# Substitutions in a minibinder against a DUF5318 domain protein

A lone asparagine lies among the largely aromatic and aliphatic strand residues of this site on a DUF5318 domain-containing protein from Actinomycetota. Acidic side chains and a glycine-rich loop border the surface.

Target sequence: MPYHPGLASEDAEAGFGEVDYRLQRRRLLRDIERGIVNRDEACEIHPELLRVARNAAPHMGGSCPLCNEDELRLVAYVFGPRLGPGGKCVVSDHELQRIGRRQGHFVSYEVEVCTKCRWNYLLRRYPLH

Starting 63-residue minibinder: NEESEEEAEIIVISILFKQLRLPIKSPKYYLILIFILKGIGNDDTEKIIEIVDKLLAIIDKQQ

The two are predicted to dock like this:
Amino acid sequence: MPYHPGLASEDAEAGFGEVDYRLQRRRLLRDIERGIVNRDEACEIHPELLRVARNAAPHMGGSCPLCNEDELRLVAYVFGPRLGPGGKCVVSDHELQRIGRRQGHFVSYEVEVCTKCRWNYLLRRYPLH
Amino acid sequence: NEESEEEAEIIVISILFKQLRLPIKSPKYYLILIFILKGIGNDDTEKIIEIVDKLLAIIDKQQ
């Protein structure tokens, strides 16, 4: 059964695989609004992440917190045995589930990307089961 | 090739440094990177140091 971090986080072995950055996200957005953090710096993005988000990643729903456009995409980076030392970029839920059924410890890093303004943020880190 | 194989780690780590607003060249960088990389199954200290050096080089280019 796939792990659902929001539903199972109280039951999971604490802290080993799940980190949720939603509180830090709220603080960062507040600091951008107040001018403490430069908006252009928050939208700096690795070229490969932007390419994947634009060309392959699915819509994740909801509006970009900076530009309010419905352009948020979801990109996962998965690490674990037999995926290579640098990990694997995954944009398909089917592929993510297939990796999670394999033997070994796999962890997914879930990144949101706005293809309009280039906002990008790591939402959470969670194990695949 | 080798650069594409390590790209996912560099992407994730660079996002974390940016979003957590970590100071560049702080000794705390090494502790945080070790924690992150330990969670992705890397336990080779020399590999961790190499990744930190690559991340610092990327951060320097962004400035």

That asparagine is target Asn120. The binder's first helix runs toward it from target Gly86, crossing Phe79 and Tyr77. All structures and binding changes here are computed from predictions of each variant's interface, not measured. Each round places substitutions in the baseline, the best binder design so far.

## Along the first helix

Round 1 puts aspartate in place of Glu9, threonine in place of Ile11 and serine in place of Lys18. These substitutions greatly reduce predicted affinity. In the baseline, Glu9 rests on target Phe79 and Gly86, Ile11 lies against target His46, Glu48, Leu49 and Tyr77, and Lys18 hydrogen-bonds to target Asn120 and the backbone of Ala42 and Glu44. Smaller side chains may fall short of these partners, but the variant cannot be placed reliably, and no single cause is isolated.

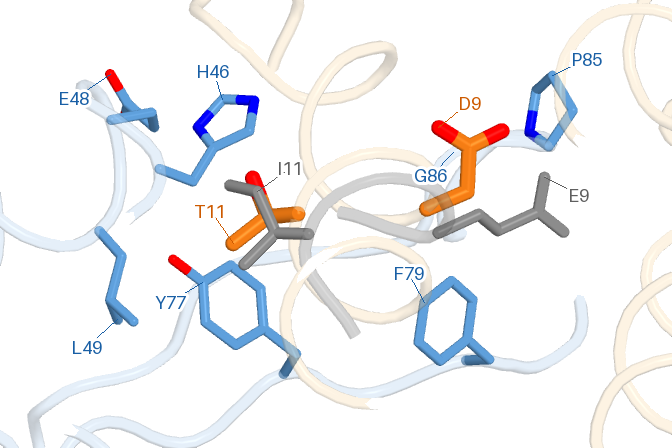
Threonine in place of Ile11 and aspartate in place of Glu9 (old side chains gray, new orange), near target His46, Tyr77 and Phe79 (blue). The close-ups each come from a single predicted structure, whose polar contacts are dashed; the text follows the consensus of the predictions, so the two can differ.

Round 2 tries serine in place of Glu5 and arginine in place of Lys18. The modelled variant seems to bind about as strongly as the baseline, which stays. Ser5 gains hydrogen bonds to the target backbone at Pro85 and Gly87. Arg18, another long cationic donor, keeps lysine's partners and adds the backbone of target Asn120, while binder Ile15 loses target Tyr121.

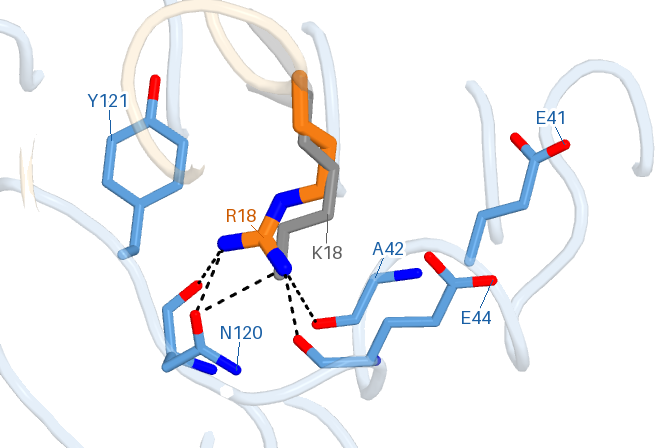
Arginine in place of Lys18, near target Ala42, Glu44 and Asn120.

Applied to the baseline in round 3, methionine in place of Leu16, phenylalanine in place of Leu20 and leucine in place of Gln62 are predicted to be binding-neutral and are not kept. Met16 gives up leucine's close fit against target Tyr21 and Leu122, while Phe20 settles on Tyr21, possibly compensating. Position 62 stays off the interface.

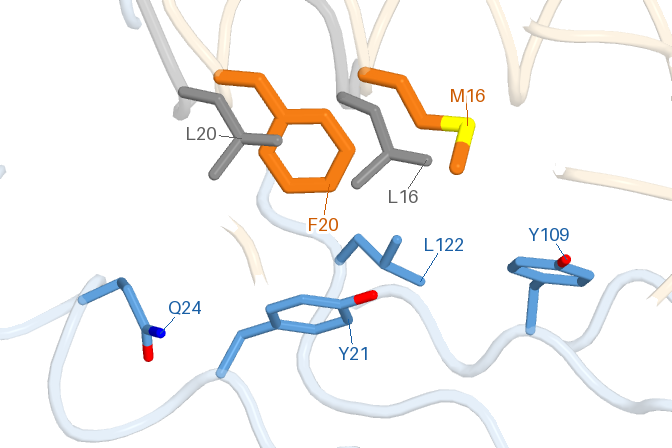
Methionine in place of Leu16 and phenylalanine in place of Leu20, near target Tyr21 and Leu122.

For round 4, with leucine in place of Glu7, isoleucine in place of Val12 and valine in place of Gln19, the prediction is better binding, and this becomes the baseline. Leu7 removes a negative charge beside target Glu48, and Ile12 offers more hydrocarbon to the same target rings, Tyr77, Phe79 and Tyr109. Val19 trades a hydrogen bond to the target Leu122 backbone for contact with target Tyr21. Any of these could contribute.

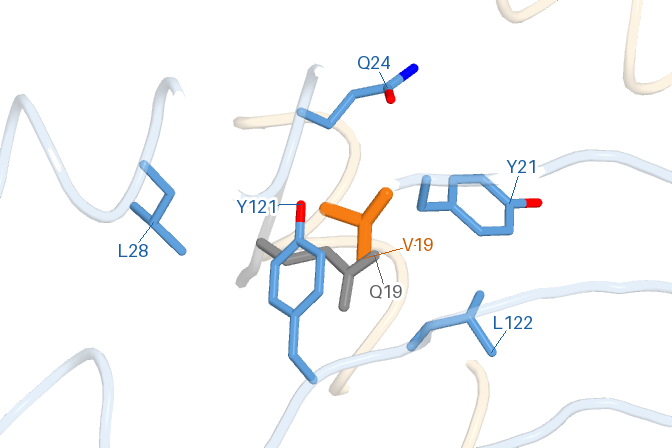
Valine in place of Gln19, near target Tyr21, Tyr121 and Leu122.

## The Glu48 edge and the aromatic face

Round 5 introduces glutamate in place of Leu7, leucine in place of Ile49 and glutamate in place of Asp53. The substitutions are neutral with respect to predicted affinity, so the baseline stands. Glu7 again sits near the like charge of target Glu48, binder position 49 leaves target Gly17, and the binder shifts. Charge relief alone therefore seems unlikely to explain round 4.

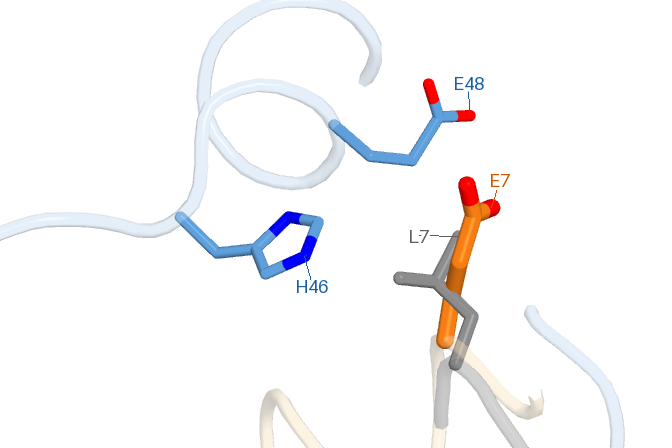
Glutamate in place of Leu7, near target His46 and Glu48.

With arginine in place of Leu7 and asparagine in place of Asp53, the round 6 variant is expected to bind about as strongly as the baseline and is set aside. Arginine could in principle pair with target Glu48, but in the shifted complex it loses leucine's contacts with that residue and His46. Position 53 still has no stable partner.

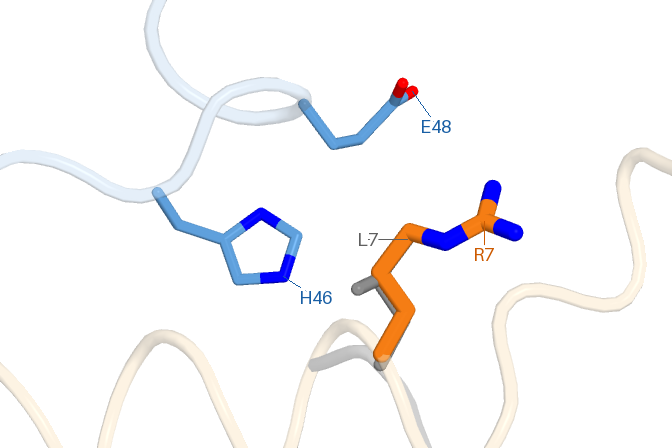
Arginine in place of Leu7, near target His46 and Glu48.

Applied in round 7, asparagine in place of Ala8, isoleucine in place of Thr45 and lysine in place of Ala57 leave computed binding about level and are dropped. Ala8 touches target Tyr77, Phe79 and Gly87, whereas Asn8 keeps only Tyr77. Binder Glu9 also loses its backbone hydrogen bond to target Gly86. Neither Ile45 nor Lys57 engages the target, so the contacts do not explain the tolerance.

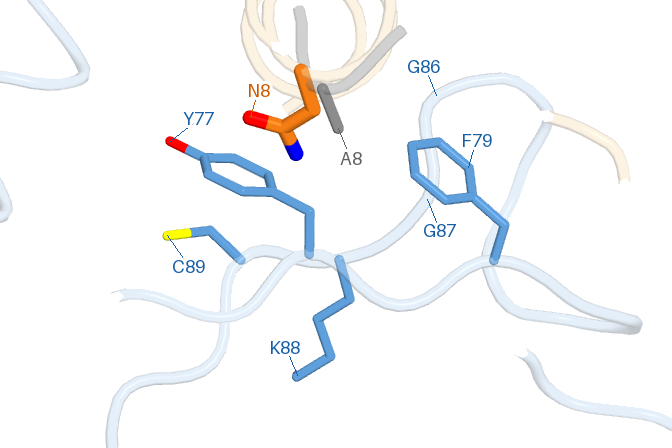
Asparagine in place of Ala8, near target Tyr77, Phe79 and Gly87.

For round 8, with alanine in place of Ile10 and tyrosine in place of Val52, the prediction is no real difference, and the baseline holds. Ile10 only grazes target His46, so little is given up. Tyr52 newly hydrogen-bonds to target Tyr21 and leans on Arg125, without evident benefit.

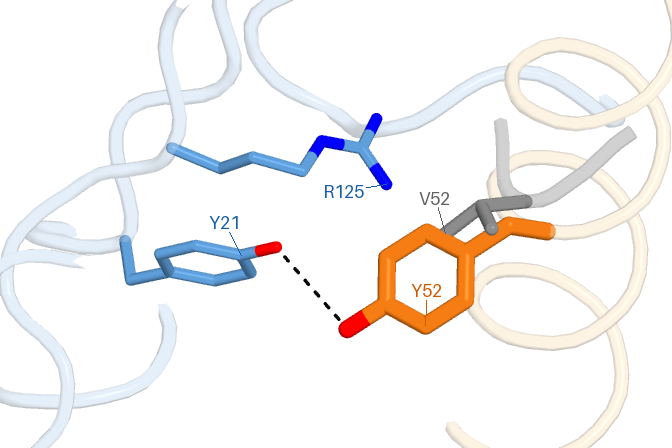
Tyrosine in place of Val52, near target Tyr21 and Arg125.

## Around Asn120 and the glycine loop

Round 9 places leucine at two sites, in place of Lys18 and of Ile40. The substitutions sharply reduce predicted affinity and leave no dependable bound structure. Baseline Lys18 donates hydrogen bonds to target Ala42 and Asn120, which a leucine side chain cannot do. Together with round 1, this suggests that position 18 needs a long donor, although disturbing Ile40 against target Phe79 may also matter.

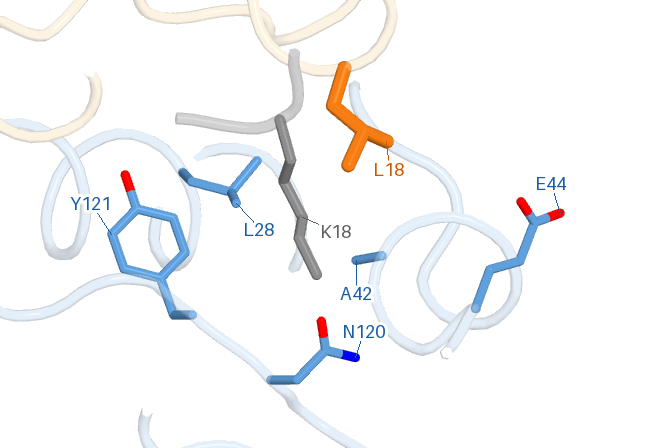
Leucine in place of Lys18, overlaid on the earlier design's pose, near target Ala42, Glu44 and Asn120.

Round 10 has glutamine in place of Ile15, aspartate in place of Glu46 and lysine in place of Ala57. The modelled variant seems to bind much like the baseline and is not adopted. Gln15 keeps isoleucine's contacts with target Val111, Tyr121 and Leu122, adding hydrogen bonds to Asn120 and the Leu122 backbone as the binder moves. The cost of removing water from an amide may offset these bonds.

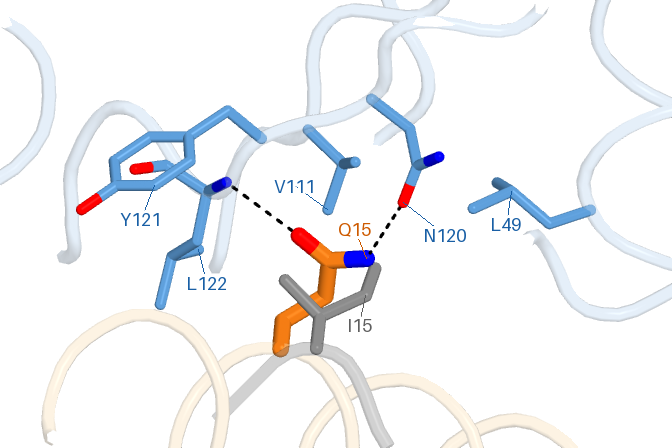
Glutamine in place of Ile15, near target Val111, Asn120 and Leu122.

Applied in round 11, arginine in place of Ala8, isoleucine in place of Thr45 and leucine in place of Ile49 strongly disfavor predicted binding. No trustworthy complex emerges. The latter two substitutions are tolerated in rounds 7 and 5, so suspicion falls on arginine, probably too large for alanine's space against target Tyr77, Phe79 and Gly87.

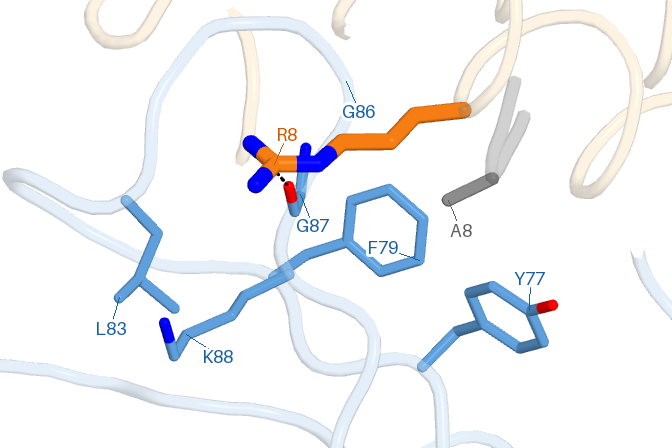
Arginine in place of Ala8, near target Tyr77, Phe79 and Gly87.

For round 12, with tyrosine in place of Glu6, glutamine in place of Ile15 and glutamate in place of Asp53, the computed verdict is better binding, and all three carry forward. The binder repositions, Tyr6 lies more fully against target Gly86, and Gln15 again bonds to target Asn120 and Leu122. Position 53, previously unengaged, hydrogen-bonds to target Tyr109 and forms a salt bridge with Arg125. Gln15 and Glu53 each appear in earlier neutral variants, so the gain may reflect their combination or Tyr6.

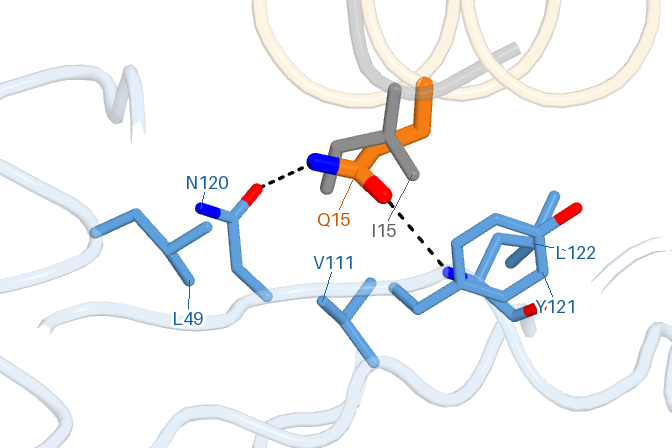
Glutamine in place of Ile15, near target Leu49, Val111, Asn120 and Leu122.

Round 13 brings proline in place of Glu9 and glutamine in place of Val19. The substitutions reduce predicted affinity severely. Pro9 still meets target Phe79 and Gly86 but loses the hydrogen bond to Gly87, and proline may distort the helix. Gln19 leaves target Tyr21 and Gln24 and bonds to the Leu122 backbone, which binder Gln15 releases as the complex rearranges. The glutamines may compete for that partner.

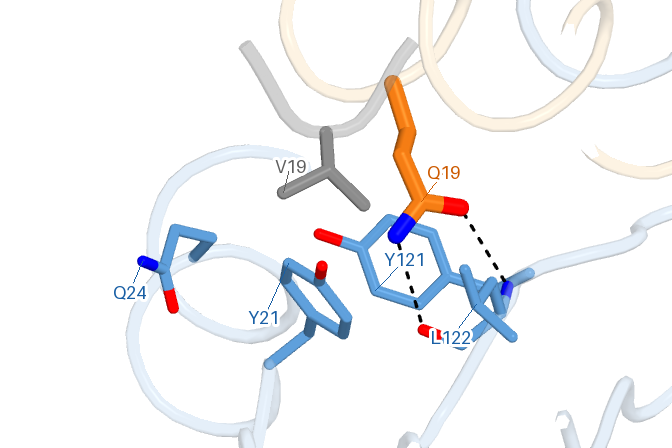
Glutamine in place of Val19, near target Tyr21, Gln24 and Leu122.

## Contacts of the first and third helices

With phenylalanine in place of Leu7 and arginine in place of Lys54, the round 14 variant is expected to bind less strongly than the baseline. Phe7 retains target His46 and Glu48, whereas Arg54 loses lysine's contact with target Phe16 and merely brushes Gly15. Either that loss or the ring's bulk could be responsible.

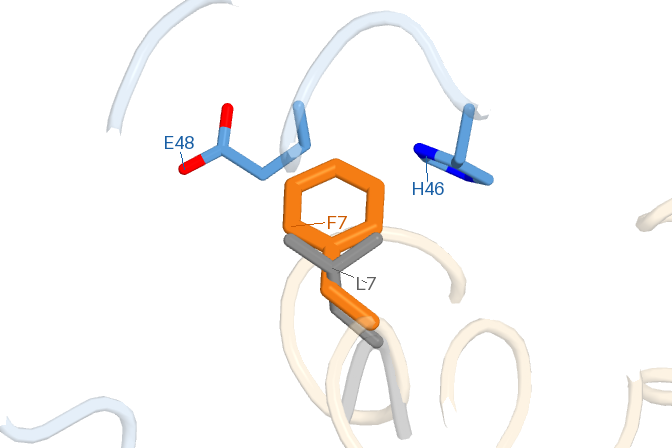
Phenylalanine in place of Leu7, near target His46 and Glu48.

Applied in round 15, asparagine in place of Ala8 and isoleucine in place of Gln15 disfavor modelled binding. Asn8 gains a hydrogen bond to the target Gly86 backbone, but Ile15 cannot keep glutamine's bonds to target Asn120 and Leu122, and the binder shifts. Since round 7 tolerates Asn8, losing Gln15 is the likelier cause in this background.

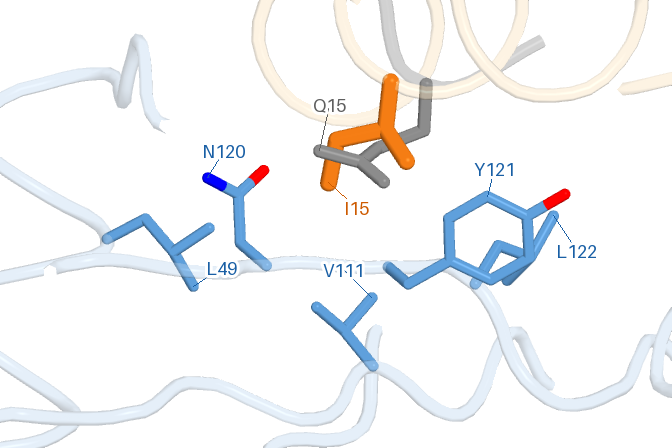
Isoleucine in place of Gln15, near target Val111, Asn120 and Leu122.

For round 16, with phenylalanine in place of Leu16 and serine in place of Glu53, the prediction is worse binding. The new ring reaches target Tyr21 and Tyr109 as well as Leu122, but the short Ser53 forfeits glutamate's links to target Tyr109 and Arg125. That loss may outweigh the added packing, or the ring may crowd the interface, as binder Lys18 also loses packing against target Ala42 and Tyr121.

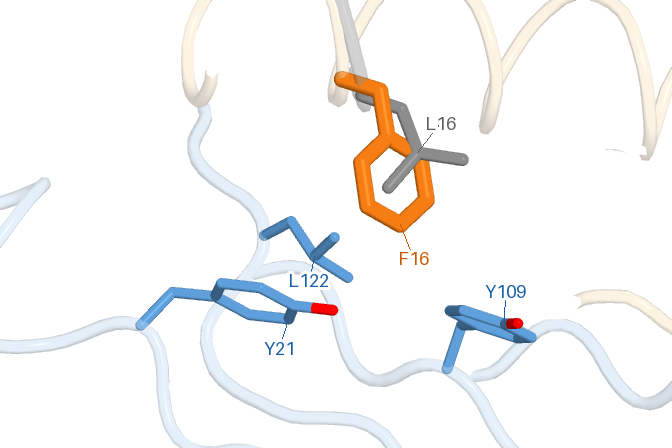
Phenylalanine in place of Leu16, near target Tyr21, Tyr109 and Leu122.

Round 17 pairs asparagine in place of Ala8 with aspartate in place of Glu46. The substitutions enhance predicted affinity and enter the baseline. Asn8 stays against target Tyr77 and Phe79 and bonds to the backbone of Gly86, an accessible partner for a small amide. Asp46 keeps target Gly80 but loses Pro81. Neither substitution accompanies a gain in earlier rounds, so the benefit seems to depend on context.

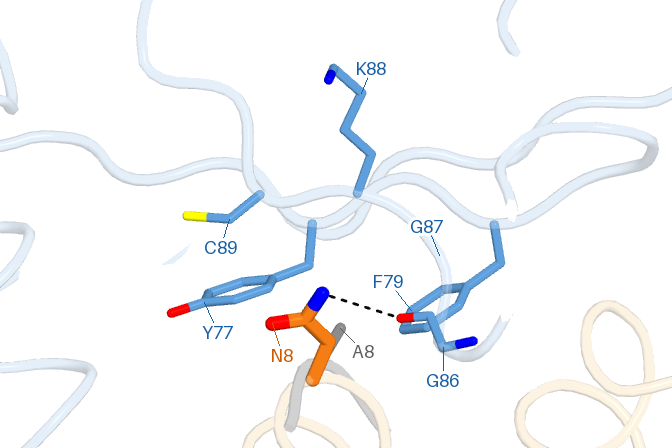
Asparagine in place of Ala8, near target Tyr77, Phe79 and Gly86.

Round 18 tests tyrosine in place of Leu20 and leucine in place of Ile49. The modelled variant seems to bind more strongly than the baseline and replaces it. Tyr20 gains only a glancing contact with target Tyr21, and binder Leu49 covers the same target rings as isoleucine, Phe79 and Tyr109. The effect may be indirect: binder Thr45 now meets target Phe79, and binder Glu53 rests on target Tyr21 while losing its hydrogen bond to Tyr109.

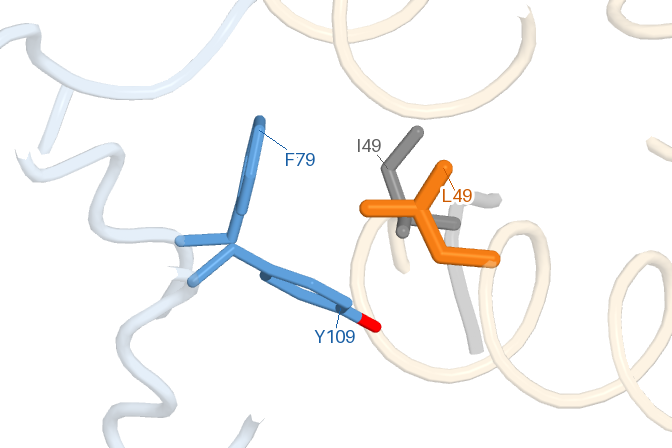
Leucine in place of Ile49, near target Phe79 and Tyr109.

## The interface as a whole

The round 18 design is the best overall, with predicted binding far better than that of the start.

Final sequence: NEESEYLNEIIIISQLFKVYRLPIKSPKYYLILIFILKGIGNDDTDKILEIVEKLLAIIDKQQ

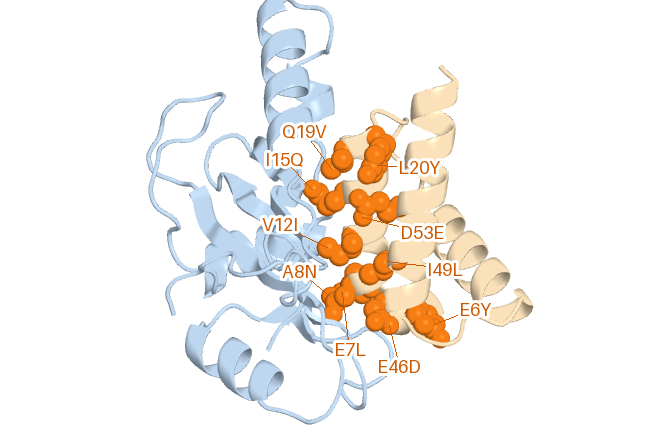
The final complex, with the target pale blue, the binder pale orange and side chains that differ from the start as orange spheres.

The predictions favor a first helix with a medium-sized aliphatic face: binder Ile11 and Ile12 around target Tyr77, and binder Leu16 and Val19 against target Leu122. Polar groups sit where they can reach target Asn120 or exposed backbone. Binder position 18 suits a long cationic donor, lysine or arginine, position 15 suits glutamine in the later backgrounds, and position 8 suits a small residue, alanine or asparagine. Binder Glu9 lies along the glycine loop, and binder Arg21 pairs with target Asp31.

On the third helix, the favored design has leucine at 49 over target Phe79 and Tyr109, and glutamate at 53, long enough to reach target Tyr21. The predictions argue against short or nonpolar residues at binder position 18, arginine at 8 and proline at 9, and give no support to phenylalanine at 7 or 16. Each preference is an inference from substitutions made in combination.